# A nanobody against a bacterial Smr domain

A phenylalanine sits among small alanines on a helical face of our target, a bacterial Smr domain-containing protein. Charged side chains flank it, and a short strand runs alongside. What should a nanobody offer such a surface?

Target sequence: MNKYAQTPQATLDLHQHTQHQARAAVRAFLSESEHAGYNLVRIIVGRGIHSKEGPVLGDAVRALLRDADYEFRDAKIGEGAEGAIDVKL

Starting nanobody: QVQLQESGGGLVQPGGSLRLSCAASGFTFSRSFMYWVRQAPEKGLEWVSTIDPSSTEIYYKDSVKGRFTVSRDNAKNTLYLQMNSLKPEDAAQYYCARLLVGPQATWYRGQGTQVTVSS

Every structure and binding outcome here is computed, and none is measured. Each variant is compared with the parent sequence, the best design so far. Residues are numbered sequentially along each chain, without an antibody numbering scheme.

## CDR2 beside the helix

True or false: Y59->F, in the binder's CDR2, costs some predicted binding.

Result: False; predicted binding is about the same. Both rings rest against target R27, which suggests that the tyrosine hydroxyl adds little here. The parent keeps Y59.

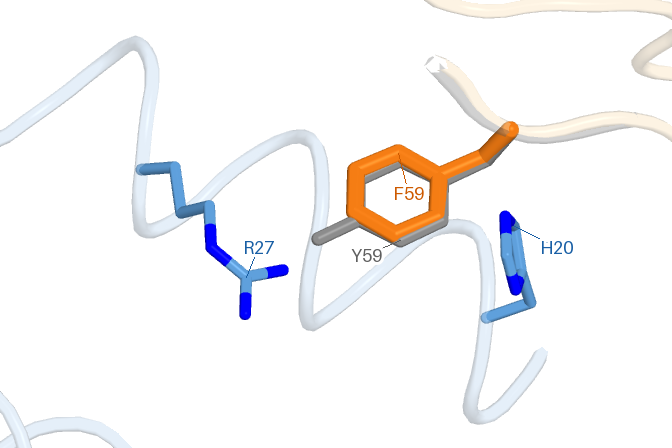
Y59->F near target H20 and R27, with the old binder laid onto the new pose, the old side chain gray, the new one orange and target residues blue. Here and below, any dashes link polar atoms that lie close in one sampled model; only those that persist from model to model count as bonds in the text.

## CDR3 between strand and helix

Should we expect G102->M with Q104->S, both in CDR3, to leave binding intact or change it?

Result: Change it, for the worse in the prediction, so neither is kept. In the parent, binder G102 makes a backbone-to-backbone hydrogen bond with target T11, which binder Q104 only grazes. The variant cannot be placed reliably on the target. Glycine may allow a bend that methionine resists, but the two substitutions are not tested apart.

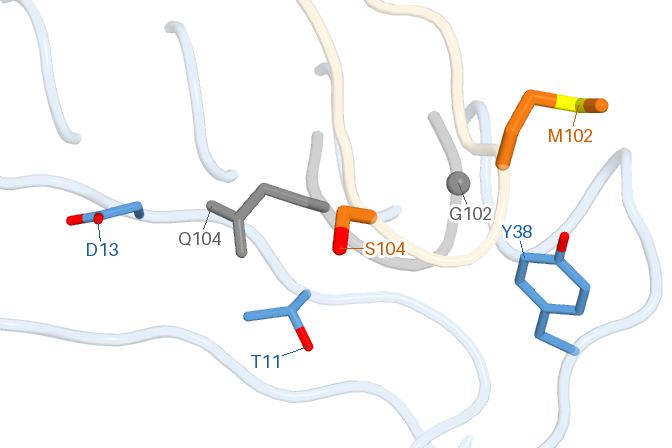
G102->M and Q104->S near target T11, D13 and Y38.

Now, L99->V in CDR3: good idea or bad idea for binding?

Result: Bad idea; predicted binding drops sharply, and the parent stands. Binder L99 lies against target L12, A28 and F29, a hydrophobic patch spanning strand and helix. With valine, no dependable pose emerges. The shorter side chain probably cannot reach across that patch.

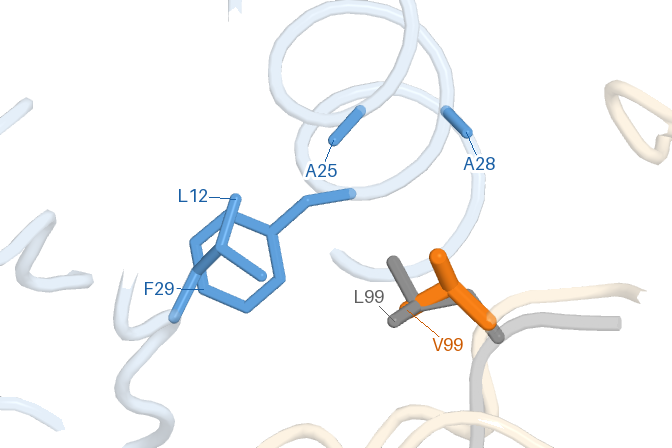
L99->V beside target L12, A25, A28 and F29.

True or false: the CDR3 pair R98->K and L100->I weakens predicted binding.

Result: False; predicted binding improves, and this becomes the parent sequence. Binder R98 has no lasting target contact, whereas K98 forms a salt bridge with target E32. Neither leucine nor isoleucine at binder position 100 touches the target steadily. The charge pair is a plausible contributor, though isoleucine could also help by shaping the loop.

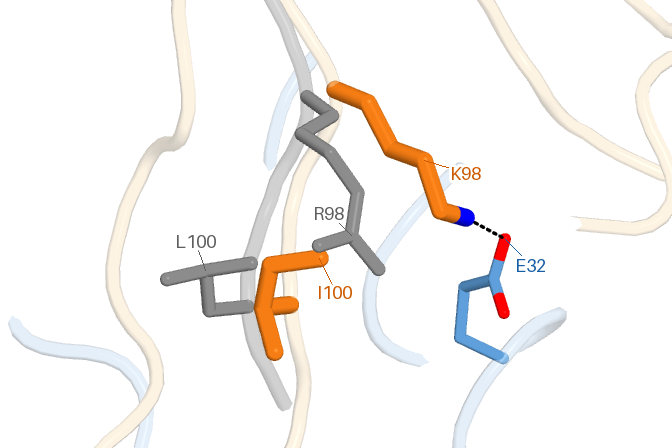
R98->K and L100->I with target E32.

Does L99->M leave binding intact, or change it?

Result: It changes predicted binding for the better, and M99 is carried forward. The side chain still meets target A28 and F29 but trades L12 for A25. Elsewhere, binder Y59 replaces binder Y35 against target A24 and gives up a hydrogen bond to target R27, while binder P103 gains a backbone hydrogen bond to target T11. Long, flexible methionine may fit over the helix's alanines better than branched leucine or valine.

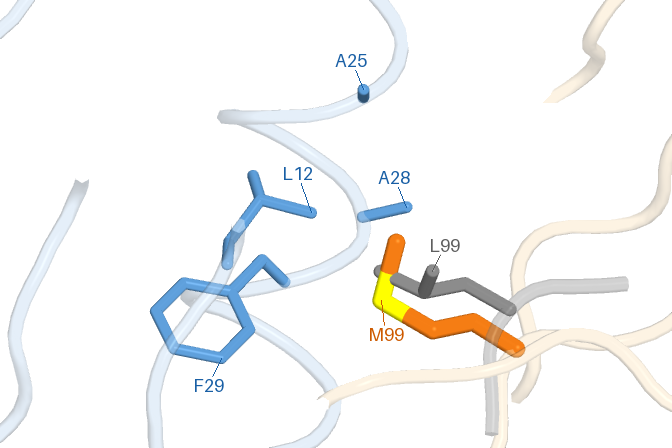
L99->M beside target L12, A25, A28 and F29.

How about M99->L with Q104->T: good idea or bad?

Result: Bad idea; modelled binding falls, and both are dropped. Leucine shifts back from target A25 to L12. Binder G102 and P103 lose their backbone hydrogen bonds to target T11, and binder Y59 leaves target A24. This pair alone cannot tell us which substitution is responsible.

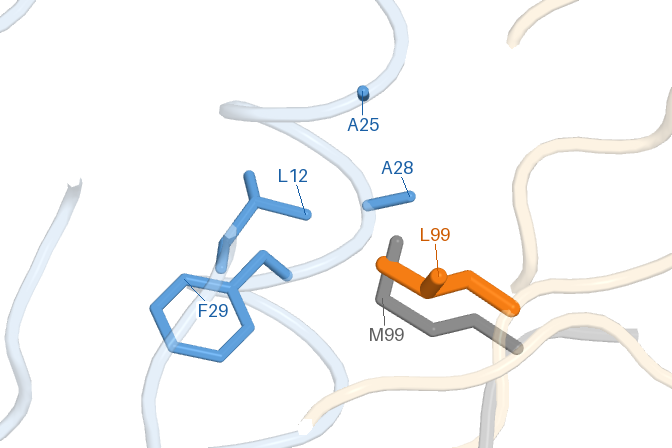
M99->L beside target L12, A25, A28 and F29.

True or false: Q104->T on its own costs the binder some binding.

Result: True, and the predicted loss is large, so Q104 stays. Like glutamine, threonine only brushes target T11, yet the same backbone bonds to T11 disappear. Binder Y59 again leaves target A24, this time gaining a hydrogen bond to target R27. Threonine branches close to the backbone and may distort the loop along the strand. The contacts do not explain why the loss is milder with leucine at 99.

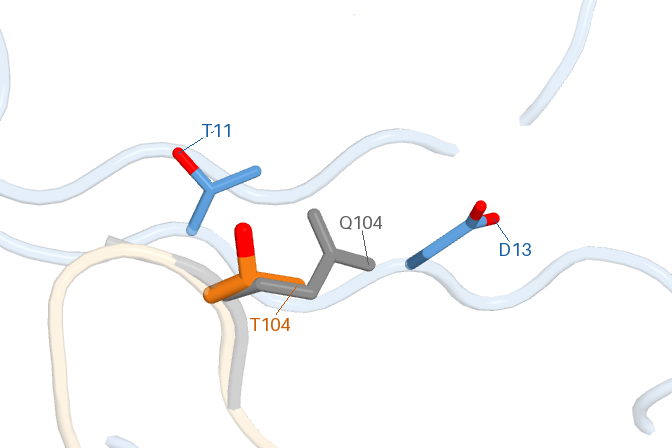
Q104->T near target T11 and D13.

## The loops along the helical face

Should we expect F33->I in CDR1, together with M99->L, to preserve binding or alter it?

Result: Alter it; predicted binding is far worse, and the parent is unchanged. Binder F33 covers target R27, A28 and S31, while isoleucine misses R27. Leucine keeps target A28 and F29 but misses A25. Binder T50 and Y59 also leave target A24, and binder R31 loses its hydrogen bond to target H35. Thinner coverage of the helix is a likely cause.

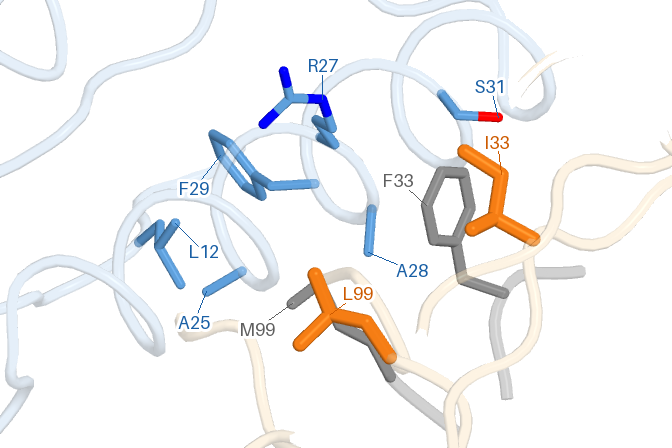
F33->I and M99->L with target L12, A25, R27, A28, F29 and S31.

Take S54->D in CDR2: good idea or bad idea?

Result: Bad idea; predicted affinity declines, so serine remains. Neither residue contacts the target consistently, and binder S32 even gains a hydrogen bond to target E32. The contacts leave this loss unexplained.

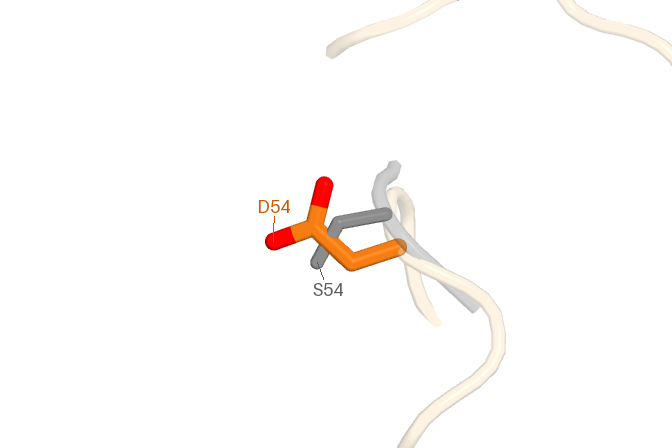
S54->D, with no target residue close enough to draw.

True or false: S32->Y in CDR1 plus V101->G in CDR3 sacrifices binding.

Result: True; much of the predicted binding is lost, and the pair is discarded. In the parent, binder V101 nestles against target F29, E32 and Y38, while binder S32 only skims target E32. The variant has no trustworthy pose. Glycine removes the valine side chain and may loosen the loop, although the bulky tyrosine could also interfere.

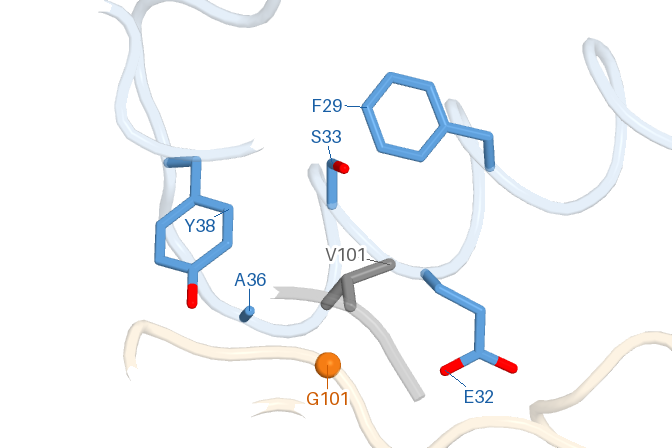
V101->G near target F29, E32 and Y38, with the variant laid onto the earlier design's pose.

Will S32->H with Y59->L leave binding intact, or change it?

Result: Change it, with weaker binding predicted, so neither is adopted. Histidine turns a glancing contact with target E32 into packing and a hydrogen bond. However, binder Y59 spans target H20, R23 and A24 in this parent, and leucine reaches only A24. Binder R31 also loses its packing and hydrogen bond with target H35. These losses may outweigh the gain.

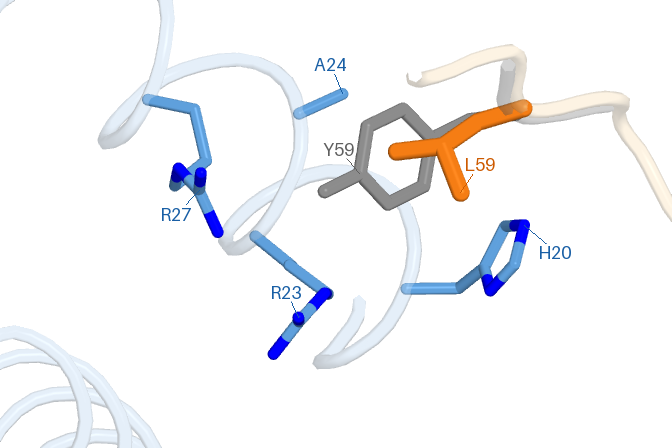
Y59->L near target H20, R23, A24 and R27.

## The ends of CDR3

And K98->R with W107->L: good idea or bad idea for binding?

Result: Good idea; predicted affinity rises, and both enter the parent sequence. Arginine now makes the same salt bridge to target E32 as lysine, so either positive side chain can serve. Binder W107 lightly touches target L12 and A25, whereas leucine has no steady contact. Hydrogen bonds from binder R31 to target H35 and from binder P103 to target T11 are lost. The contacts do not account for the gain, and neither substitution can claim it alone.

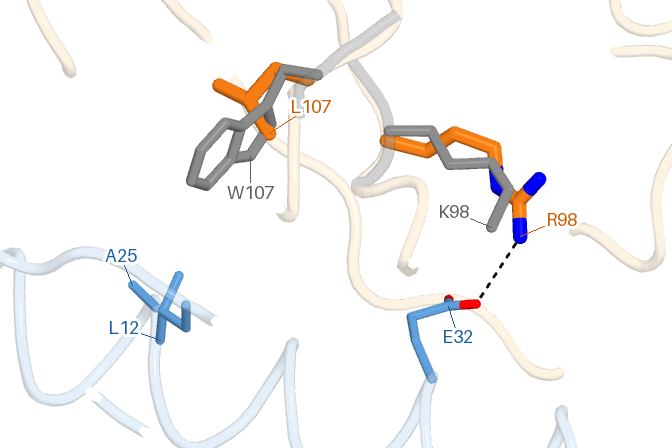
K98->R and W107->L with target L12, A25 and E32.

## Around the target's A28 and F29

True or false: M99->R with A105->M, both in CDR3, reduces binding.

Result: True; predicted binding falls steeply, and the parent stands. Binder M99 covers target A25, A28 and F29, while binder A105 tucks against target L12 and F29 and pairs its backbone with target T11. The variant finds no reliable placement. Burying arginine's charge in a hydrophobic patch could be costly, as could forcing methionine into an alanine's space.

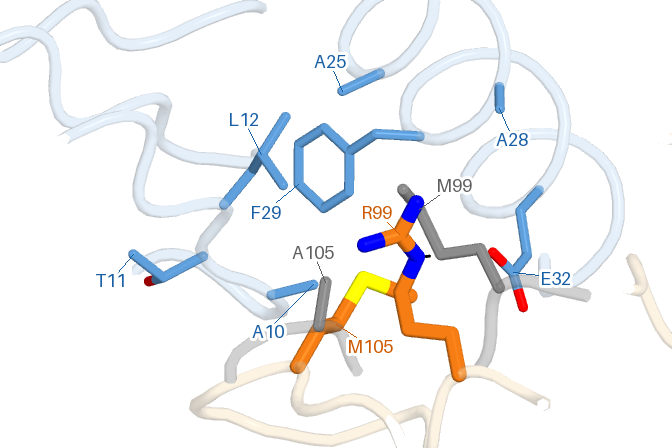
M99->R and A105->M near target T11, L12, A25, A28 and F29.

Should F33->A with M99->L leave binding as it is, or change it?

Result: Change it, greatly for the worse in the prediction, so both are set aside. Alanine keeps target A28 but loses R27 and S31, and leucine loses target A25. Binder Y59 also slips off target R23. Binder P103 gains backbone hydrogen bonding to target T11, apparently too little to offset the missing packing.

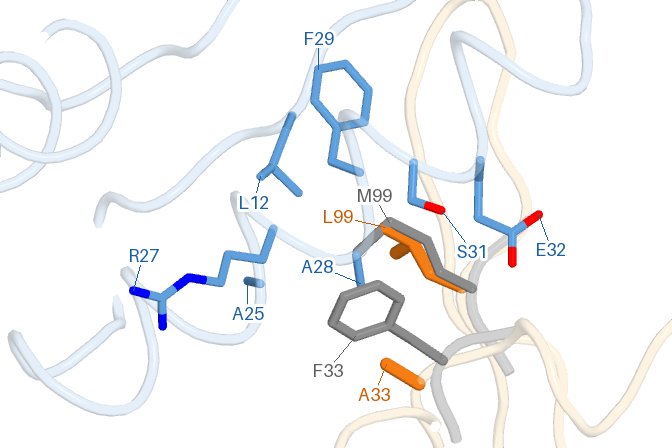
F33->A and M99->L near target A25, R27, A28, F29 and S31.

Consider V101->Y in CDR3: good idea or bad?

Result: Bad idea; modelled binding drops heavily, and valine stays. Tyrosine still lies against target F29 and E32, but a backbone hydrogen bond replaces the packing on target Y38. Binder F33 gains a backbone hydrogen bond to target E32 while losing target S31, binder Y35 leaves target A28, and binder framework residue W47 leaves target H20. Such scattered changes suggest that the large ring shifts how the whole nanobody sits.

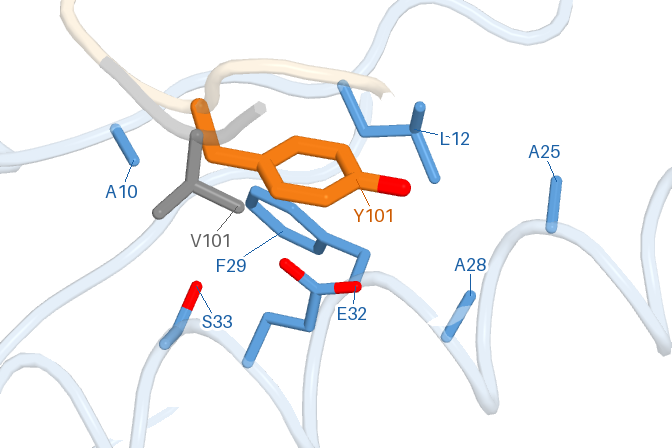
V101->Y near target L12, A28, F29 and E32.

True or false: F33->A by itself costs some binding.

Result: True; predicted binding weakens, and F33 is retained. Alanine again holds only target A28, giving up R27 and S31. Binder S32 gains a hydrogen bond to target E32 and binder Y59 settles against target R27, but these seem not to replace the ring. The loss is smaller than with M99->L added, which supports methionine at 99.

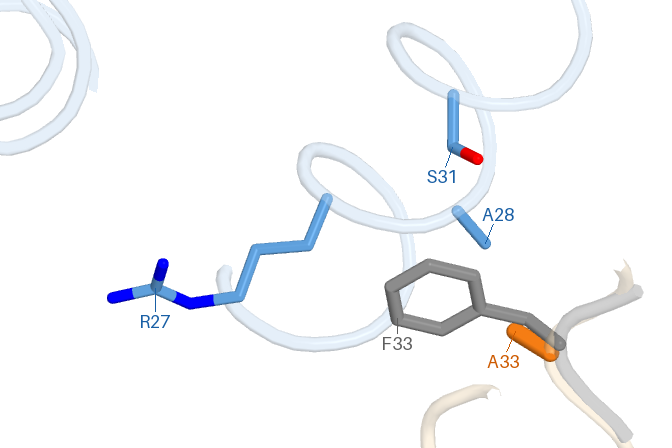
F33->A beside target R27, A28 and S31.

## The whole interface

The best design overall carries L99->M, L100->I and W107->L, with position 98 back at its original arginine. It is predicted to bind far better than the start, and its interface is modelled with confidence.

Final nanobody: QVQLQESGGGLVQPGGSLRLSCAASGFTFSRSFMYWVRQAPEKGLEWVSTIDPSSTEIYYKDSVKGRFTVSRDNAKNTLYLQMNSLKPEDAAQYYCARMIVGPQATLYRGQGTQVTVSS

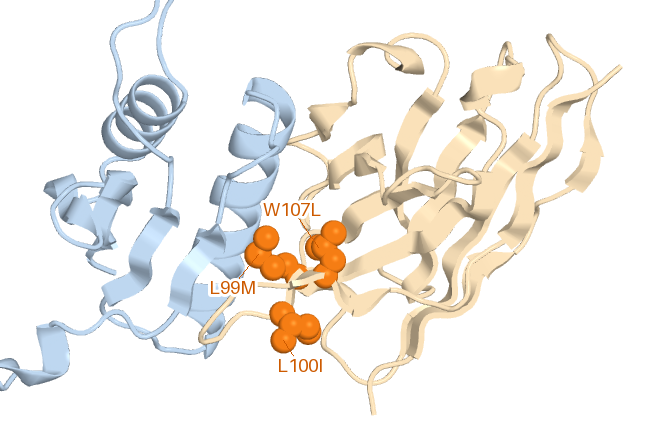
The final complex, with the target pale blue, the binder pale orange and the side chains that differ from the start as orange spheres.

So what does this target want? Around its F29, the predictions favor hydrophobic side chains of well-matched size: flexible methionine at binder position 99, compact valine at 101 and probably small alanine at 105. Along its strand, they favor a loop that lets binder G102 and A105 pair their backbones with target T11, with glutamine preferred over threonine at 104.

Along the helix, they favor an aromatic ring at binder position 33, probably another at 59, and a positive side chain at 98 facing target E32. Binder Y35, W47 and T50 extend the modelled packing, and binder E57 forms a salt bridge with target R27, though none of these is varied. Binder I100 and L107 arrive in improved variants, but their separate roles are unknown.

The predictions disfavor shortening binder residues 33 or 99, placing a bulky ring at 101 and putting aspartate at 54. Paired substitutions also caution against charge at 99, glycine at 101 and bulk at 102 or 105. In these models, an added hydrogen bond repeatedly fails to make up for lost packing along the helix.